A nanobody against a Lachnospiraceae response regulator

The target was a response regulator transcription factor from Lachnospiraceae, or possibly one domain of it: MVSTIGTRKNLSNYNRQQKNPLTEIREGDLYICLEHRLVMIREQEITLTVKEFDILALLIMNPKWVFTKEQIYQHVYGDVEIEVDNRVYGLIKNLRKKIEENPETPHYIETIRGVGYRFRT

The starting binder was a nanobody, numbered here sequentially along the chain rather than by an antibody convention: EVQLQASGGGLVQAGGSLRLSCAASRSTVRILGTGWYRQAPGKQRELVASISTTGITYYPDSVKGRFAISRDNAENTVYLQMNSLKPEDTAVYYCNTITLSGRSFWGQGTQVTVSS

Predicted starting complex, target first:
Amino acid sequence: MVSTIGTRKNLSNYNRQQKNPLTEIREGDLYICLEHRLVMIREQEITLTVKEFDILALLIMNPKWVFTKEQIYQHVYGDVEIEVDNRVYGLIKNLRKKIEENPETPHYIETIRGVGYRFRT
Amino acid sequence: EVQLQASGGGLVQAGGSLRLSCAASRSTVRILGTGWYRQAPGKQRELVASISTTGITYYPDSVKGRFAISRDNAENTVYLQMNSLKPEDTAVYYCNTITLSGRSFWGQGTQVTVSS
Repeated sequence: MVSTIGTRKNLSNYNRQQKNPLTEIREGDLYICLEHRLVMIREQEITLTVKEFDILALLIMNPKWVFTKEQIYQHVYGDVEIEVDNRVYGLIKNLRKKIEENPETPHYIETIRGVGYRFRT
Repeated sequence: EVQLQASGGGLVQAGGSLRLSCAASRSTVRILGTGWYRQAPGKQRELVASISTTGITYYPDSVKGRFAISRDNAENTVYLQMNSLKPEDTAVYYCNTITLSGRSFWGQGTQVTVSS
């Protein structure tokens, strides 16, 4: 039976210890919690826009996958439009400014020339 | 959610060919793409091919020109044609699908063994 939501049965000990599990990912100095939409660099919280967070989450959830600009656009906007390159490029640029130590030589968000972007592990 | 079934693995001589299939259950879940990974013993799982819903493909240099990914939308199936196989291609091959929300769903692996 037991749901972690609103049930007052005598399961408090186990349910409390296993409350809503969090998806937390740590890579180097970068920390992300998907459920709280929380991002930290060197233990300092970083404020991302909704779209910037969604891109980072997509990439870090699927390491090794090379995402095309169209796939990133579709994830963030729901559909593909003619000017995909400009919008995704701008979002990646801004995201790198916020999470990369040096955005011009990114460590986390790798460009795969001619194809798209991948999270470097 | 999405159930994937990978098949087509087997034993083949170097220089031979195999075709892997990844069949997806019927689903209303929107996807970003489907891909194939492989993992050899003691190595990290690596992406060897992917295809977007609009047909854009990616291959790493290690398989480019030898592997071809394709999609049959009527069958909800993605194929990996593997040609000119080498012993280094020996691995368990896994397909996955990434949903619009960014979640991954994985099929069970299929063993590919390439003998000298």

The site had two adjoining parts. On a loop, target W65 lay against nanobody framework residues Y37 and L47, CDR2 residue S50 and CDR3 residue I98. Beside it, the target's helical residues L58, Q71, Q74 and H75 received L32 of CDR1. Nanobody Y58 reached a strand at target V115, while nanobody R30 formed a salt bridge with target D79. All structures and binding outcomes described here were computed, and none was measured experimentally.

The first mutant combined L32G in CDR1 with I56L in CDR2, and it ranked far worse than the starting design. L32 had rested against target L58, Q71, Q74 and H75, with a backbone hydrogen bond to Q71, while I56 had covered target T68 and E70. The mutant could not be placed reliably. Glycine removes the whole leucine side chain and loosens the backbone, a plausible cause, although the two mutations were not separated.

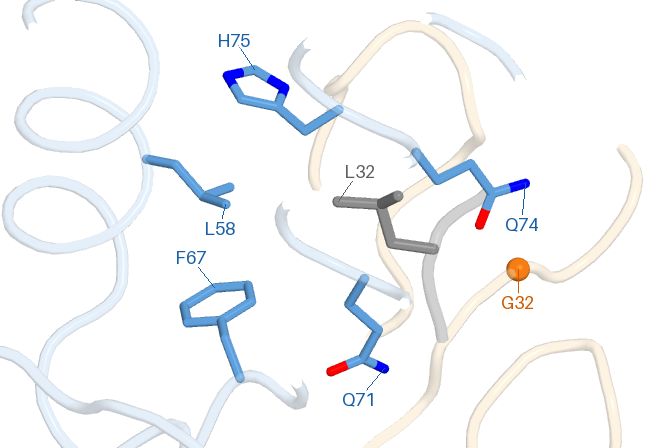
L32G is overlaid on the earlier pose near target L58, F67, Q71, Q74 and H75, with the old side chain gray, the new residue orange and target residues blue. These views use one predicted model apiece and draw its polar contacts as dashes; the discussion ignores those that don't recur across predictions.

G33E in CDR1 with S104K in CDR3 was predicted to weaken binding greatly. G33 had only grazed target W65 and Q71, and S104 had hydrogen-bonded to target N62. No dependable complex emerged. Glutamate may have lacked room beside the tryptophan, and lysine may have been too long to replace the serine's bond.

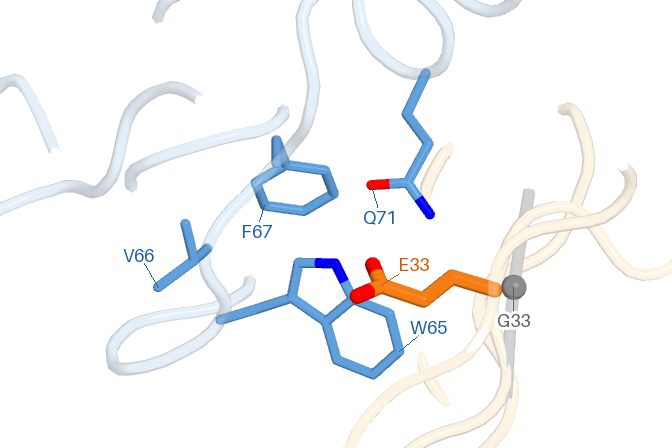
G33E is overlaid on the earlier pose beside target W65, V66, F67 and Q71.

With Y58F in CDR2, predicted affinity decreased sharply. The tyrosine had lain against target V66 and V115, whereas phenylalanine kept only V115. The nanobody also shifted, and its I56 lost contact with target T68. Since these side chains differ only by a hydroxyl, that group probably helped to position the ring, though no hydrogen bond from it was evident.

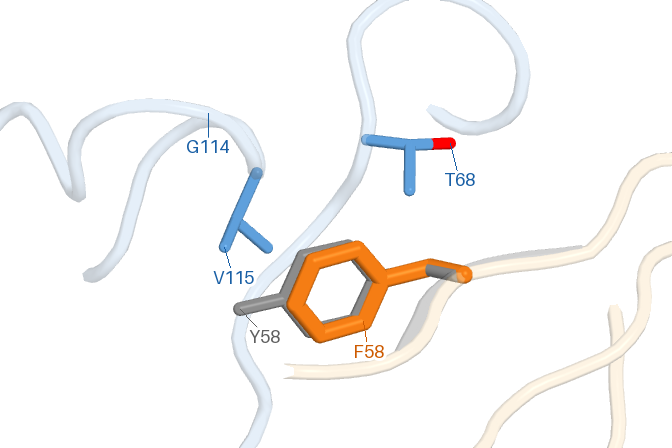
Y58F is shown near target T68, G114 and V115, with the old binder overlaid on the new pose.

The CDR3 mutant I98M came out far behind in the prediction. Isoleucine had nestled against target N62, W65 and F67, and with methionine the binding arrangement became uncertain. Both residues are hydrophobic, which suggested that this aromatic patch needed the compact, branched shape of isoleucine.

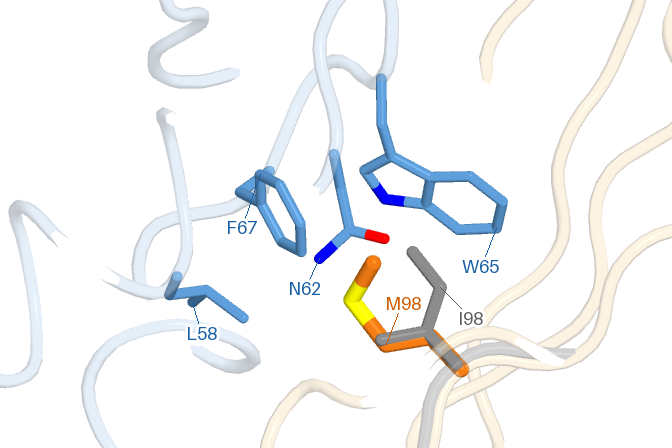
I98M is superimposed on the earlier pose among target L58, N62, W65 and F67.

Together, G33S and T34K in CDR1 were predicted to diminish binding severely. Both original residues had brushed target W65, and G33 also target Q71. The mutant had no trustworthy placement. Added bulk or charge at the tryptophan's edge may have interfered, since light contact need not mean spare room.

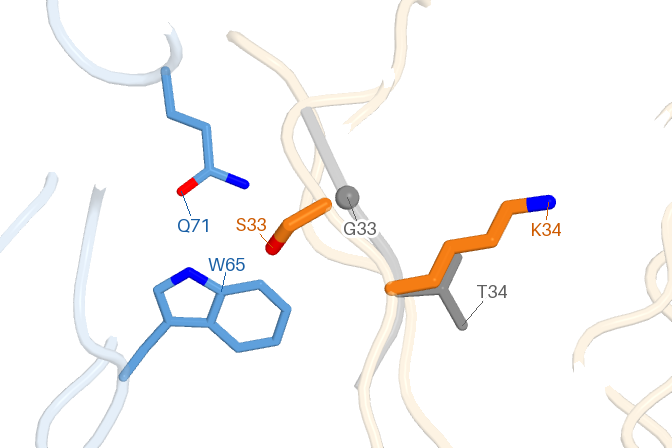
G33S and T34K are overlaid on the earlier pose beside target W65 and Q71.

I98Y ranked far worse than the starting design, which remained the current lead. The isoleucine's contacts with target N62, W65 and F67 gave way to an unreliable complex. An aromatic ring can suit aromatic neighbours, but tyrosine was probably too large or too flat for this space.

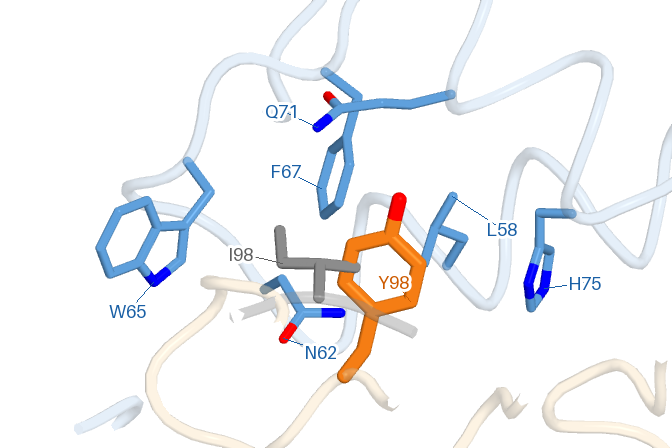
I98Y is shown with target L58, N62, W65, F67, Q71 and H75.

S101I in CDR3 brought a large decrease in predicted affinity. Serine had made only glancing contact with target M61 and H75, and the mutant could not be positioned with confidence. Those slight contacts did not explain so large a loss.

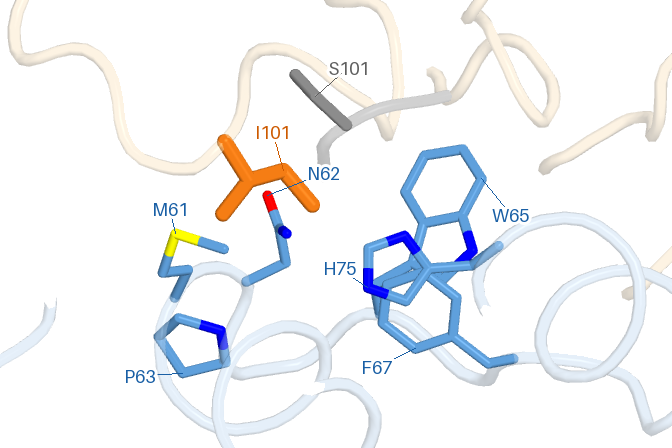
S101I is overlaid on the earlier pose near target M61, N62, W65 and H75.

At the neighbouring position, L100S was predicted to weaken binding markedly. Leucine had leaned on target Q74 while its backbone hydrogen-bonded to target H75. Serine could in principle make the same backbone bond, yet no convincing complex formed, so the leucine side chain may have held this stretch of CDR3 in place.

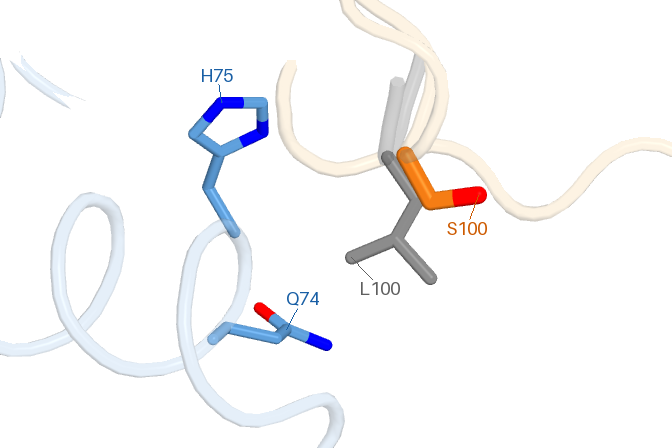
L100S is superimposed on the earlier pose beside target Q74 and H75.

A mutant carrying G33A in CDR1 and S52D in CDR2 came out far behind in the prediction. G33 had skirted target W65 and Q71, and S52 had sat against that same glutamine. The new contacts could not be assigned reliably. Either the added methyl group or a carboxylate brought near target E70 could have been responsible.

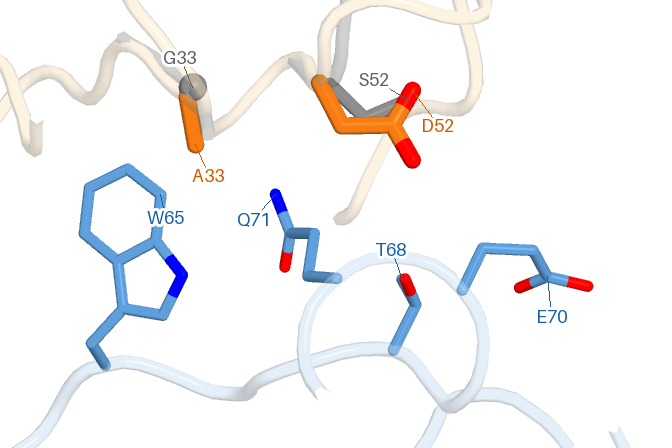
S52D and G33A are overlaid on the earlier pose near target W65, T68, E70 and Q71.

N96V, at the base of CDR3, was predicted to strengthen binding, and this mutant became the current lead. Asparagine and valine each touched target W65 only lightly, and nanobody S52 eased away from target Q71. No new contact accounted for the gain. A small nonpolar residue may have suited the tryptophan's surroundings better than an amide, or valine may have steadied the strand leading into CDR3.

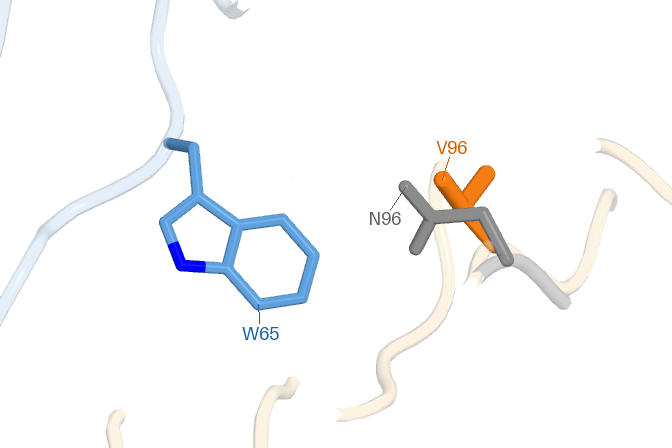
N96V is shown beside target W65.

Adding I98F and L100D to the current lead decreased predicted affinity steeply. I98 had engaged target N62, W65 and F67, and L100 target Q74 and H75, but the mutant found no reliable fit. Either mutation could have sufficed, as one resembled the earlier tyrosine substitution and the other again removed the leucine, this time for a charged group.

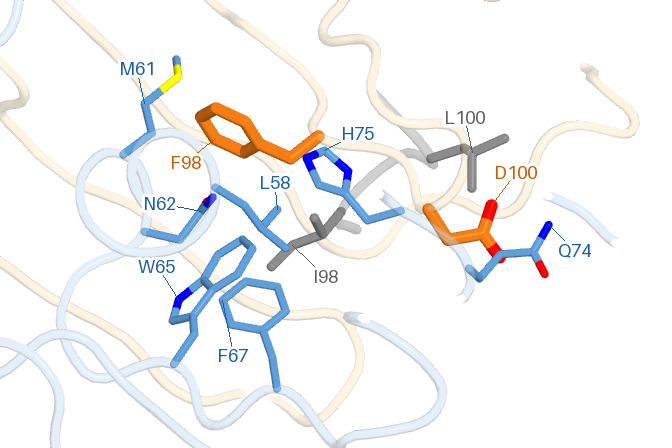
I98F and L100D are shown near target N62, W65, F67, Q74 and H75.

The CDR3 pair G102L and S104N ranked far worse than the current lead. The glycine's backbone hydrogen bond to target N62 disappeared, and leucine lay against target A57, L58 and H75 instead. N104 bonded to target N62, which S104 only grazed in the current lead. Nanobody L32, S52 and V96 also gained contact with target H75, Q71 and W65, respectively. The added contacts thus gave little warning of the result, which may have reflected a loop shape that only glycine adopted easily.

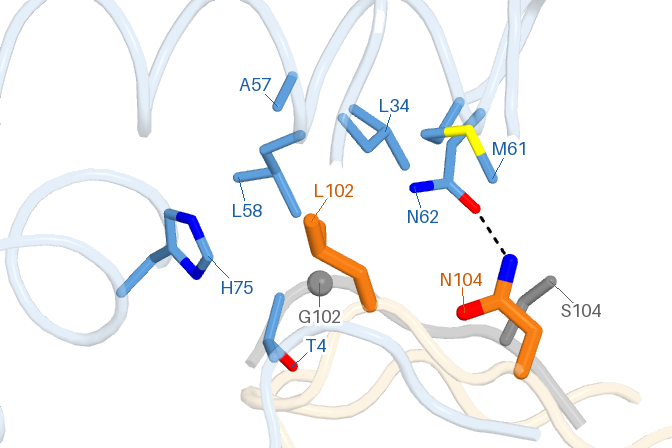
G102L and S104N are shown near target A57, L58, M61, N62 and H75.

S50F with I56S, both in CDR2, was predicted to diminish binding. Phenylalanine kept the serine's contact with target W65 and extended to V66, T68 and Q71. However, S56 gave up the isoleucine's contact with target T68 and scarcely reached E70, while nanobody R45 lost a backbone hydrogen bond to target K64. The ring may have nudged the framework away, or shortening residue 56 may have cost more than the ring supplied.

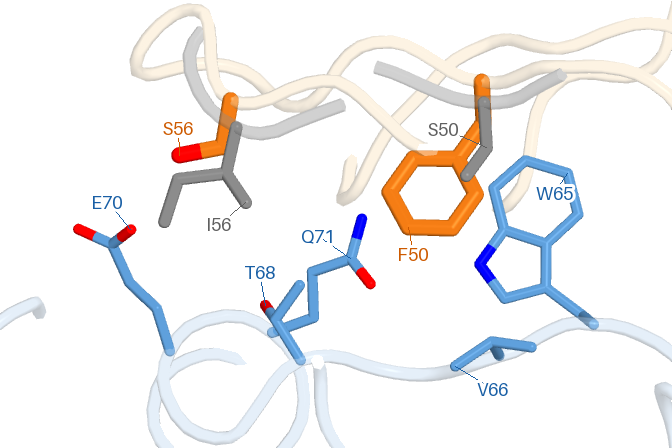
S50F and I56S are shown with target W65, V66, T68, E70 and Q71.

Y58K fell far behind the current lead in the prediction. Lysine retained contact with target V115 and hydrogen-bonded to the backbone of target G114, but lost V66. Elsewhere, the backbone of nanobody I31 bonded to target Q74, and nanobody L32 settled against target H75. Both replacements of Y58 had now lost target V66, suggesting that tyrosine's value lay in spanning the two valines.

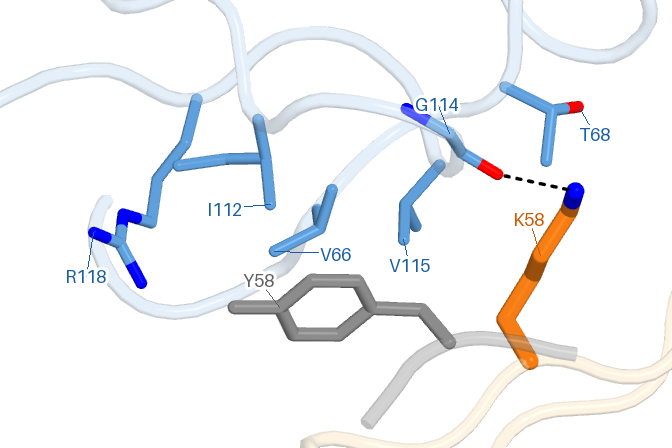
Y58K is shown near target V66, T68, I112, G114, V115 and R118.

The CDR2 mutations S52G and T54I were together predicted to boost binding, and both joined N96V in the current lead. Glycine, like serine, only brushed target Q71. T54 had made no steady contact, whereas isoleucine just reached target E70, V80 and I82. Nanobody I31 gained a backbone hydrogen bond to target Q74, and nanobody L32 and Y37 closed on target H75 and K64, respectively. In exchange, nanobody R45 lost its bond to target K64, and I56 its contact with target T68. Less bulk at 52 and a nonpolar group near the target's valine and isoleucine may have improved the seating, but neither mutation could be credited alone.

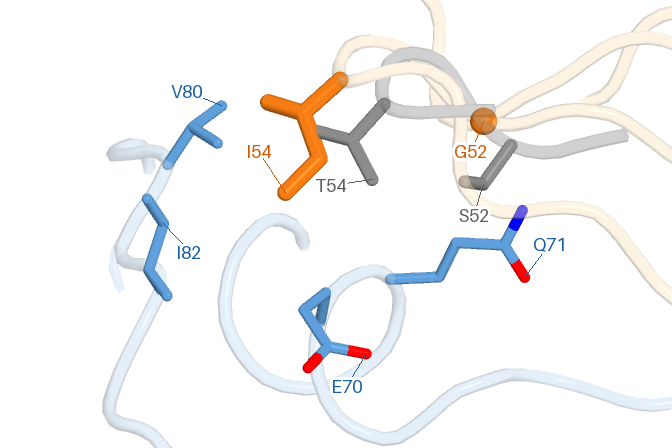
T54I and S52G are shown with target E70, Q71, V80 and I82.

Predicted affinity decreased greatly with G102Y in CDR3. Tyrosine preserved the backbone bond to target N62, hydrogen-bonded to target D54, and spread over that residue and target A57, L58, M61 and H75. Meanwhile, nanobody L32 lost its backbone bond to target Q71. Loss of the N62 bond therefore could not explain both mutants at 102. More plausibly, a bulky side chain there strained the loop or disturbed the fit nearby.

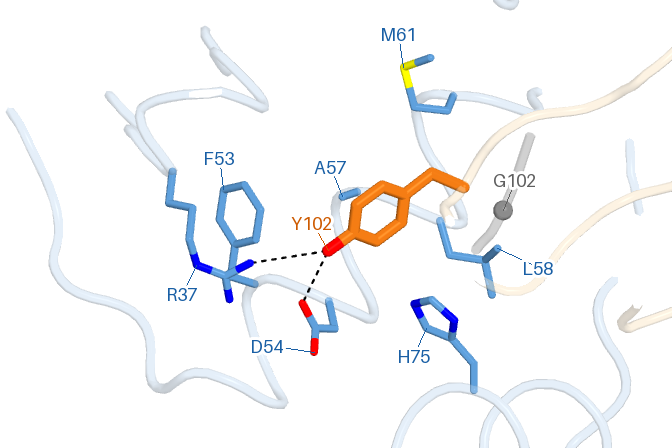
G102Y is shown near target D54, A57, L58, M61 and H75.

G52T in CDR2 ranked worse than the current lead. Threonine pressed against target Q71, which glycine had hardly touched. Nanobody T53 lost a hydrogen bond to target Q74, and I56 lost contact with target E70. In the framework, Y37 traded contact with target K64 for a bond to the backbone of target P63, and R45 regained its bond to target K64. The branched side chain seemed to act as a wedge, holding the neighbouring CDR2 residues off the helix.

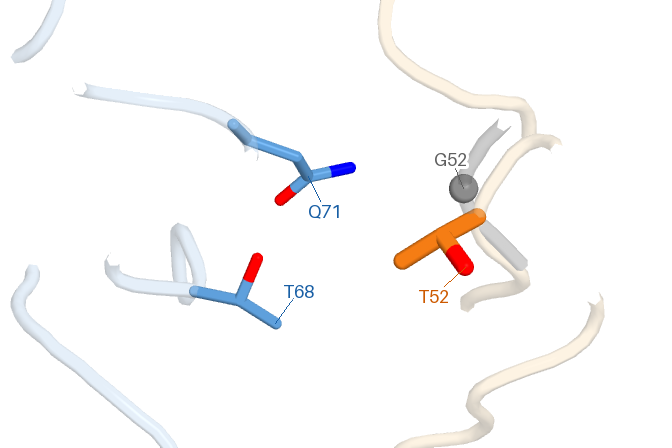
G52T is shown beside target T68 and Q71.

G33P in CDR1 was predicted to weaken binding drastically. Glycine had lain at the fringe of target W65 and Q71, and proline left no credible complex. Every mutant with a side chain at 33 had behaved this way, consistent with a need for glycine's small size or backbone freedom, although only proline was tested alone.

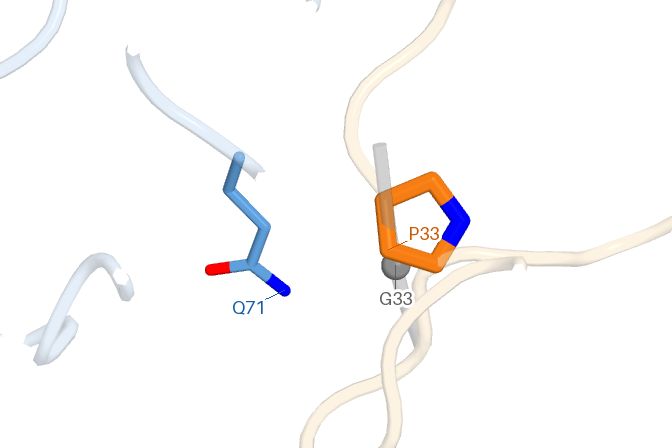
G33P is overlaid on the earlier pose beside target Q71.

The best design overall carried S52G, T54I and N96V, ranked better than the start, and had a confidently predicted interface: EVQLQASGGGLVQAGGSLRLSCAASRSTVRILGTGWYRQAPGKQRELVASIGTIGITYYPDSVKGRFAISRDNAENTVYLQMNSLKPEDTAVYYCVTITLSGRSFWGQGTQVTVSS

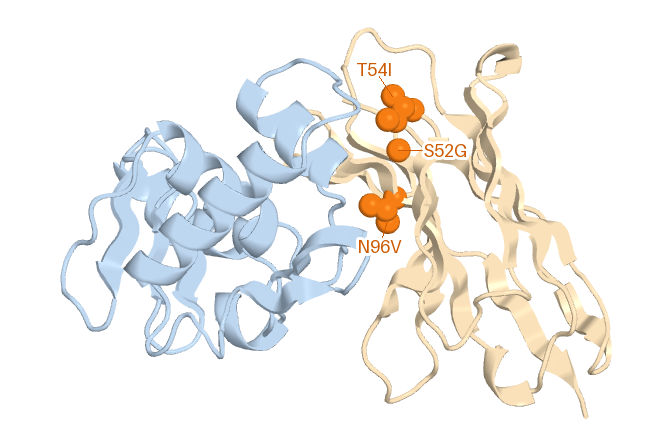
The whole final complex is shown with the target pale blue, the nanobody pale orange and the side chains that differ from the start as orange spheres.

The predictions favored a binder that surrounded target W65 with Y37, L47, S50 and a compact, branched I98, with valine preferred to asparagine at 96. On the target's helical surface they favored leucines at binder positions 32 and 100, supported by backbone hydrogen bonds from binder I31, L32 and L100 to target Q74, Q71 and H75, respectively. Binder G102 bonded to target N62, T53 to target Q74, R30 to target G78 and Q44 to target K64. Tyrosine was preferred at binder position 58, where it bridged target V66 and V115, and glycine at 52 did well in combination with isoleucine at 54.

The predictions disfavored side chains at binder position 33, bulk at 102, threonine at 52, isoleucine at 101, flexible or aromatic residues at 98, and small polar or acidic residues at 100. Larger side chains that added contacts repeatedly came out behind, so the modelled target appeared to reward a close fit of the existing loops more than extra contact surface.